# Mutating a minibinder against a Corynebacterium LppP/LprE family lipoprotein

The binder covers a surface of strands and adjoining loops on its target, an LppP/LprE family lipoprotein from Corynebacterium. The strands present mostly polar and charged side chains, while the loops contribute neighboring phenylalanines and several small residues.

The target sequence, possibly a single domain of the protein, is: MFTPRAFAGAALLCLPLIACSSPEEVQASPVAEVCGVGNAQAAVNANIAQVPQWNGHNWKVVDSSHFDPCAELSWQTISIEGGTASSPHHIMLFHKGQYLGTATAGPYGFFPSIEQVNGNEISVTYHWPQAGDANAAPTGKTHAGFRWDDAQQKVIMNGDVPPKA

The starting design, a helical minibinder of 65 residues, is: MTKEEMKKEAQKEEPDSKFMPYFLFFMNRMESQKEAMMFYDFMMKNKDDDKAMQKEMEKLEKKYQ

The binder meets this surface mainly through helix 1, helix 2 and the loop between them. All structures and binding effects described here are predicted by computation, not measured in a laboratory. Each step makes a mutation in the best design so far, called the incumbent, and compares the variant with it.

Step 1. The mutation P21Q replaces binder Pro21, in helix 2, which rests against target Phe110, Phe111 and His127. Predicted binding is greatly reduced, and the starting design remains the incumbent. The variant cannot be placed reliably on the target, so its contacts are unknown. A flexible, polar glutamine probably fits these aromatic side chains less well than the compact proline ring.

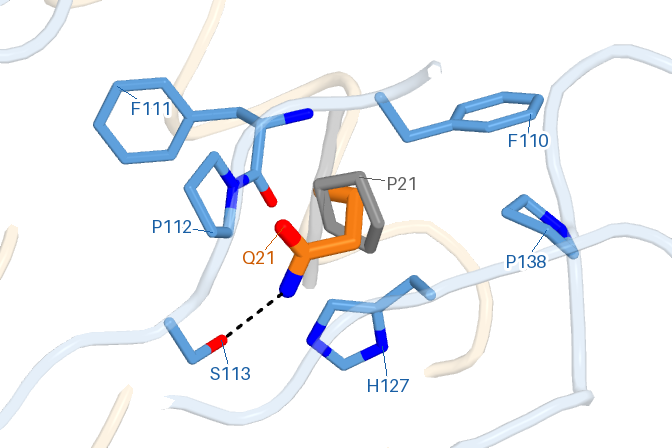
The P21Q site, with the old side chain in gray, the new one in orange, and target residues including Phe110, Phe111 and His127 in blue. In every panel, a dashed line is a polar contact in that particular model; the text follows the consensus of the predictions, so the two can differ.

Step 2. P21F puts an aromatic ring in place of the same proline, beside target Phe110, Phe111 and His127. Predicted affinity is far lower, and the mutation is dropped. No dependable bound arrangement emerges. Hydrophobic character alone appears insufficient: phenylalanine may be too bulky, and it lacks proline's restraint on the backbone.

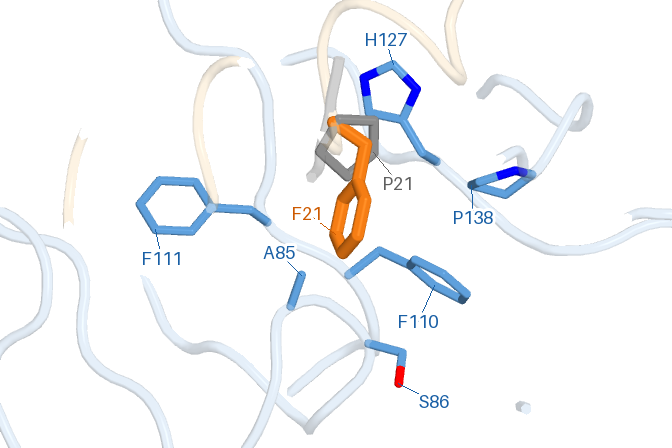
P21F superimposed on the incumbent's pose, with target Phe110, Phe111 and His127 among the residues drawn.

Step 3. S17T adds a methyl group to binder Ser17, a loop residue that only grazes target His127. Predicted binding is sharply reduced, so serine stays. The variant's placement is uncertain, and so faint an original contact does not explain the loss. One possibility is that a branched side chain disturbs the shape of the loop.

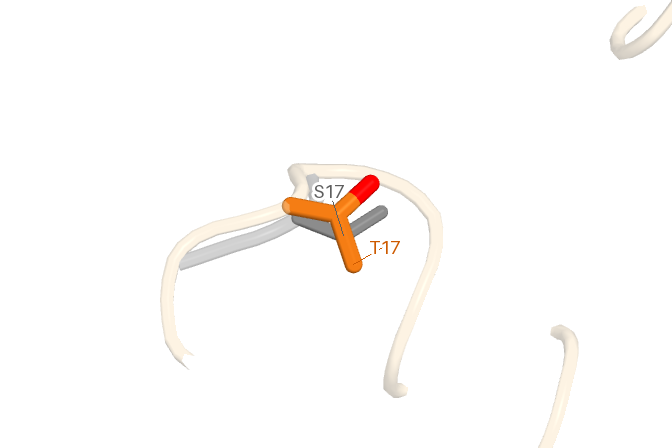
S17T overlaid on the incumbent's pose, with no target residue near enough to draw.

Step 4. P21A substitutes a small nonpolar residue for the binder proline that meets target Phe110, Phe111 and His127. The variant has much lower predicted affinity and is set aside. Its position on the target is unresolved. Excess bulk cannot account for this result, which suggests that the proline ring itself matters, through its packing or by shaping the start of helix 2.

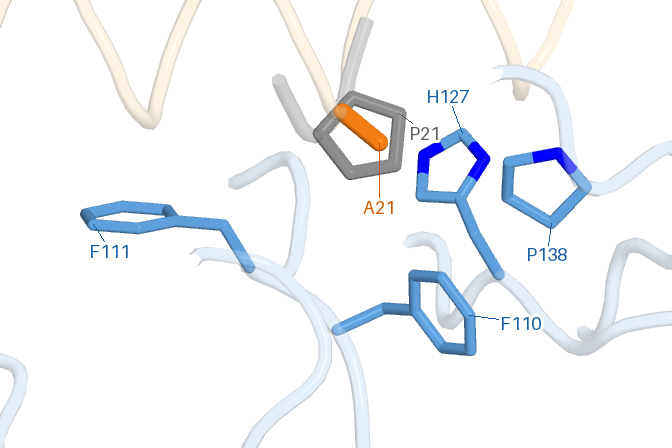
P21A laid over the incumbent's pose, beside target Phe110, Phe111, His127 and Pro138.

Step 5. L24V shortens binder Leu24, which extends from helix 2 to target Phe111 and Ser113. Predicted binding is strongly reduced, and leucine is retained. There is no trustworthy model of the new contacts. Valine may fall short of the target's phenylalanine, and its branching next to the backbone is less favorable in a helix.

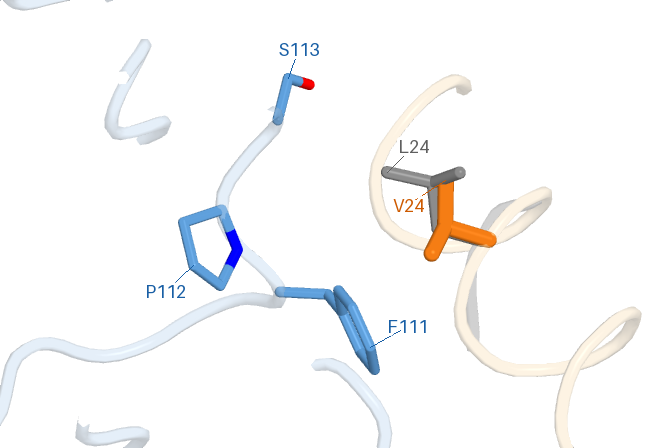
L24V superimposed on the incumbent's pose, with target Phe111, Pro112 and Ser113.

Step 6. L24R exchanges the same leucine, lying against target Phe111 and Ser113, for a long, positively charged residue. Predicted affinity is far lower, and the incumbent stands. The variant finds no well-defined place on the target. Taken with valine, arginine suggests that this position needs both the reach and the nonpolar tip of leucine.

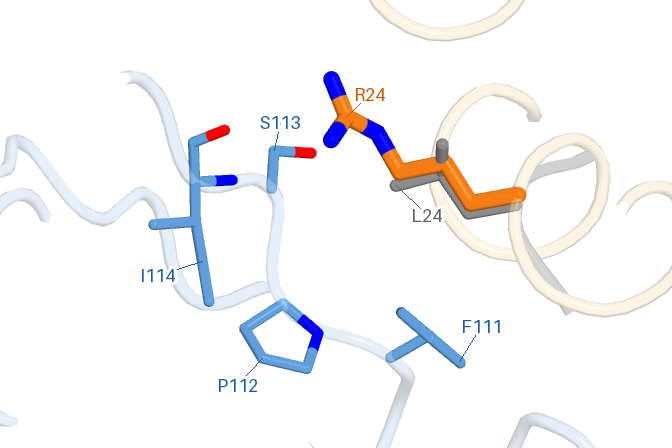
L24R overlaid on the incumbent's pose, with target Phe111, Pro112, Ser113 and Ile114.

Step 7. M57Q changes binder Met57, in helix 4, which leans on target Ala136. Predicted binding is essentially unchanged, and the mutation is not carried forward. Gln57 still touches that alanine. Elsewhere, the backbone of binder Pro15 gains a hydrogen bond to target Ser113, binder Asn28 shifts from target Asp63 to Phe111, and binder Tyr22 stops packing against target Asn135. A polar side chain of similar length apparently serves about as well as methionine.

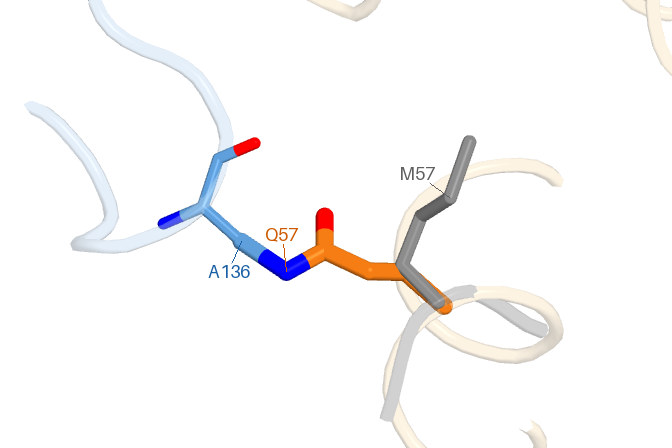
The M57Q site beside target Ala136.

Step 8. N28K places a positive charge in helix 2, where binder Asn28 contacts target Asp63. The result is a large reduction in predicted binding, and asparagine is kept. Although lysine could in principle pair with aspartate, the modelled complex is too uncertain to support such a bond. The longer side chain may not fit the available space.

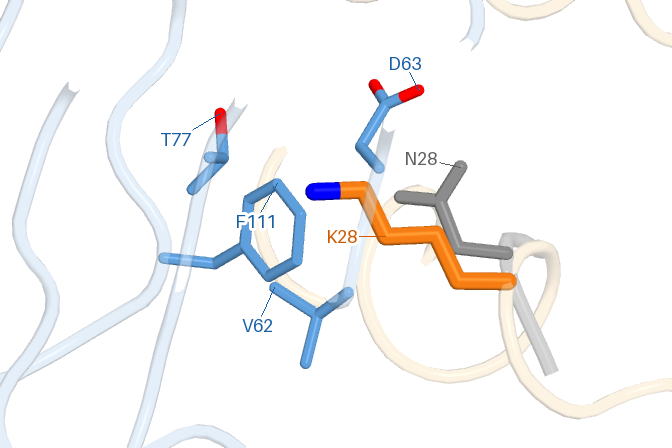
N28K laid over the incumbent's pose, with target Val62, Asp63, Thr77 and Phe111.

Step 9. P21D introduces a negative charge where the binder's proline nestles against target Phe110, Phe111 and His127. Predicted affinity is much lower, so proline remains. No reliable binding geometry is found. Burying a carboxylate among these rings would probably be costly, but the simplest reading of glutamine, phenylalanine, alanine and aspartate together is that none reproduces proline's shape and rigidity.

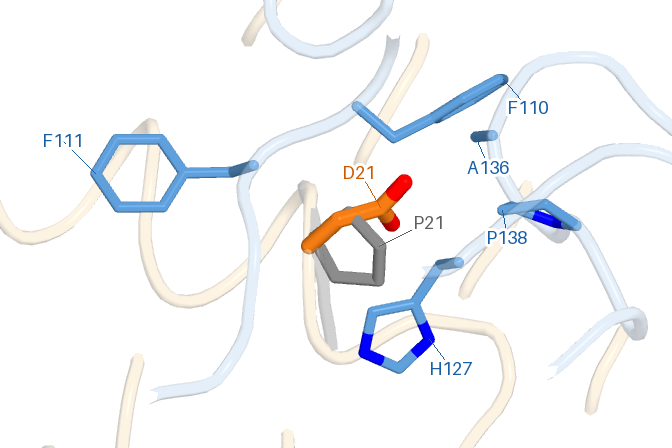
P21D superimposed on the incumbent's pose, with target residues including Phe110, Phe111 and His127.

Step 10. Q11T alters binder Gln11, in helix 1, which forms a hydrogen bond to the backbone of target Ile114. Predicted binding is greatly reduced, and the variant is discarded. How it would sit on the target is unclear. Threonine can also form hydrogen bonds, but it is probably too short to span the gap to this strand.

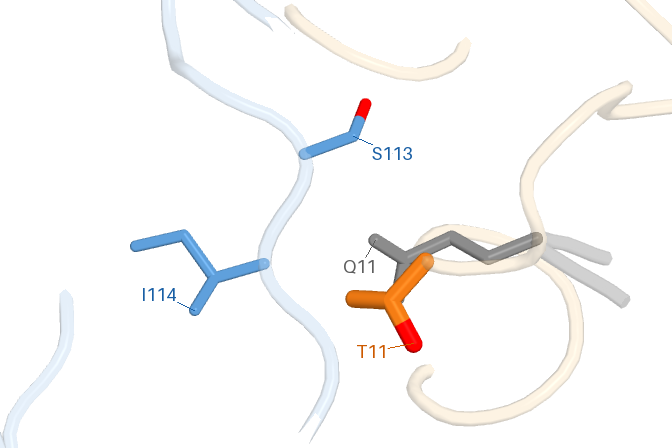
The Q11T site with target Ser113 and Ile114.

Step 11. D16E lengthens binder Asp16, a loop residue lying against target Lys141, by a methylene group. Predicted binding is greatly improved, and this variant becomes the incumbent. Glu16 keeps the lysine contact and also reaches target His143, packing against it and forming a hydrogen bond. The extra length likely brings a new partner within range while preserving a favorable charge. The gain comes even though target Asp63 loses its salt bridge with binder Lys7 and its contact with binder Asn28.

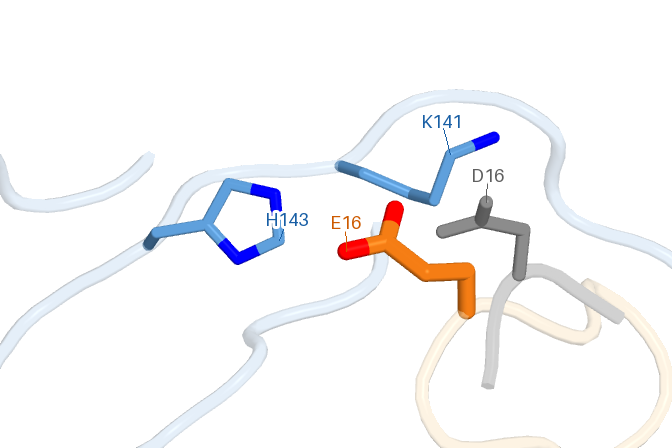
The D16E site with target Lys141 and His143.

Step 12. F25Y adds a hydroxyl to binder Phe25, in helix 2, whose ring covers target Thr84 and Ala85. Predicted affinity is far lower than the incumbent's, and phenylalanine stays. Tyr25 preserves that packing and forms a hydrogen bond to the backbone of target Gly83. Binder Tyr22 also gains contact with target Phe110, and the backbone of binder Glu16 bonds to target Lys141. However, the hydrogen bonds from binder Gln11 to target Ile114 and binder Glu16 to target His143 disappear. Accommodating the hydroxyl may shift the binder at the expense of more valuable interactions.

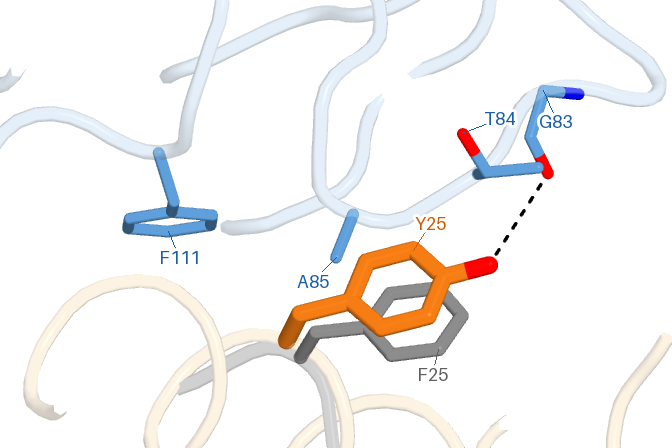
The F25Y site with target Gly83, Thr84, Ala85 and Phe111.

Step 13. Q11S puts a small polar residue in place of the binder glutamine that bonds to the backbone of target Ile114. Predicted binding is sharply reduced, and the incumbent is retained. Ser11 merely brushes that isoleucine, and the return of the salt bridge between binder Lys7 and target Asp63 does not compensate. As with threonine, insufficient reach is the likely cause.

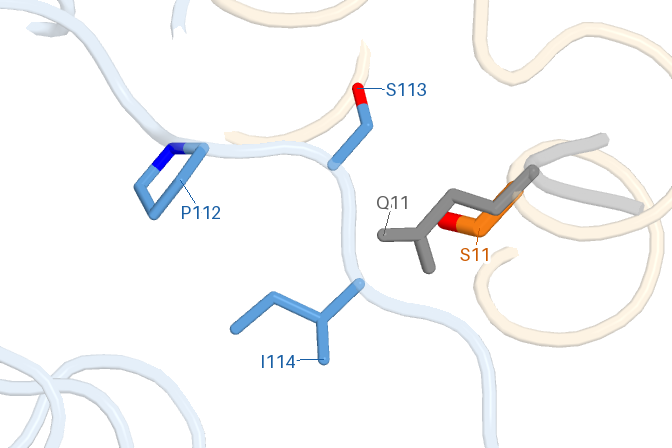
The Q11S site with target Pro112, Ser113 and Ile114.

Step 14. P15G removes the ring of binder Pro15, a loop residue in light contact with target Ser113, Thr125 and His127. This leaves predicted binding about unchanged, and the mutation is not adopted. Gly15 makes the same glancing contacts. Unlike the proline at binder position 21, this one seems to contribute little through either packing or stiffness.

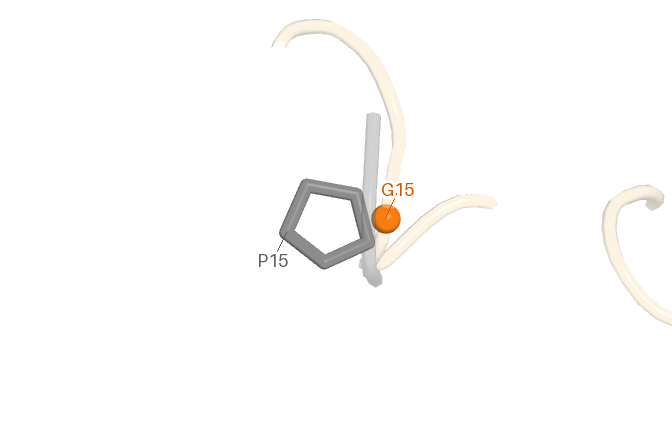
The P15G site, with no target residue close enough to be shown.

Step 15. Q11F trades the amide of binder Gln11, hydrogen-bonded to the backbone of target Ile114, for an aromatic ring. Much lower predicted affinity follows, so glutamine is kept. Phe11 lies against target Ser113 and Glu115. Binder Lys7 pairs with target Asp63 and binder Gln54 meets target Ala134, but binder Glu16 loses its hydrogen bond to target His143. Position 11 appears to need both length and a polar tip: serine and threonine lack the first, and phenylalanine the second.

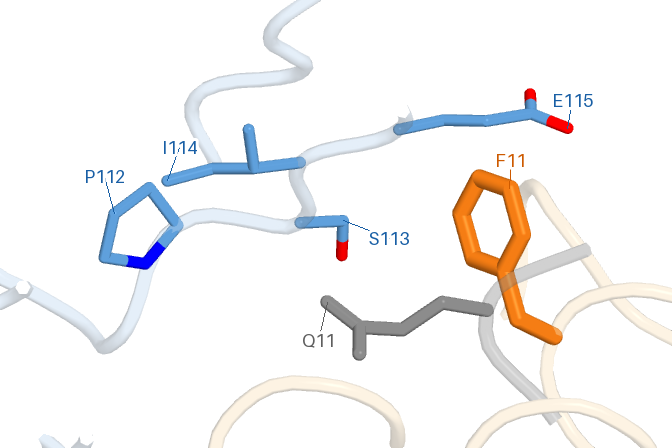
The Q11F site with target Pro112, Ser113, Ile114 and Glu115.

Step 16. Y22K replaces binder Tyr22, in helix 2. In the incumbent it forms hydrogen bonds to target Thr84, Ser86 and Asn135, and rests against target Ala85, Ser86, Asn135 and Ala136. Predicted binding is strongly reduced, and tyrosine remains. The lysine variant cannot be positioned with any certainty. A flexible, charged chain is probably a poor substitute for a flat ring that bridges these target loops.

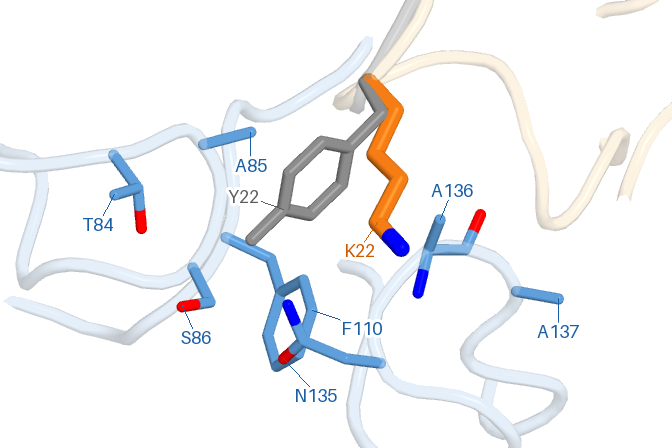
Y22K overlaid on the incumbent's pose, with target residues including Thr84, Ala85, Ser86, Asn135 and Ala136.

Step 17. R29K swaps one positive residue for another at binder Arg29, in helix 2, which has no persistent contact with the target. Predicted affinity is higher, and the variant becomes the incumbent. Lys29 makes no lasting contact either, so the contacts do not explain the gain. An indirect effect on the binder's own structure is possible.

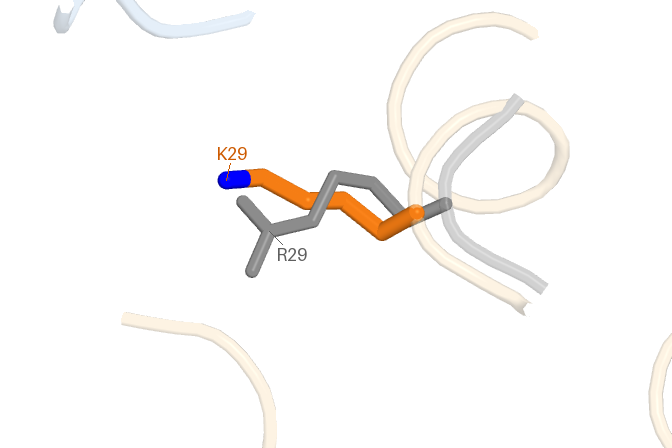
The R29K site, with no target residue near enough to draw.

The best design overall carries D16E and R29K. Its predicted binding is greatly improved over the starting design, and its interface is modelled with confidence.

Its sequence is: MTKEEMKKEAQKEEPESKFMPYFLFFMNKMESQKEAMMFYDFMMKNKDDDKAMQKEMEKLEKKYQ

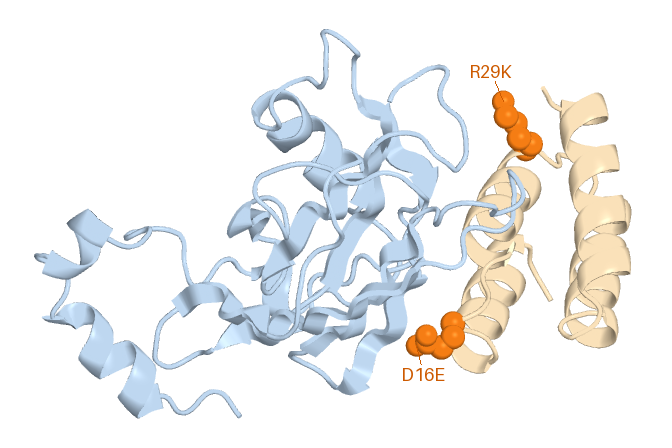
The whole final complex, with the target in pale blue, the binder in pale orange, and the side chains changed by D16E and R29K as orange spheres.

Against this target, the predictions favor a closely fitted, largely nonpolar face on binder helix 2. In the final model, binder Pro21 sits against target Phe110, Phe111 and His127, and binder Leu24 reaches target Phe111. Binder Tyr22 spans target Ala85 and Ala136, while binder Phe25 covers target Thr84 and Ala85. The preferred side chains are thus a compact, rigid ring at 21, an aliphatic chain of leucine's length at 24, tyrosine at 22, and an aromatic ring without a hydroxyl at 25.

Beside that face, the predictions favor polar side chains long enough to reach the target's strands: glutamine at binder position 11 for the backbone of target Ile114, and glutamate at 16 for target Lys141 and His143. Lysine is preferred to arginine at binder position 29, for no evident reason, while positions 15 and 57 tolerate the substitutions tried.

The predictions disfavor replacing binder Pro21, placing positive residues at 22, 24 or 28, shortening the side chain at 11 or 24, and putting threonine at 17. They also suggest that a new contact is a poor bargain when it costs the hydrogen bonds made by binder Gln11 and Glu16.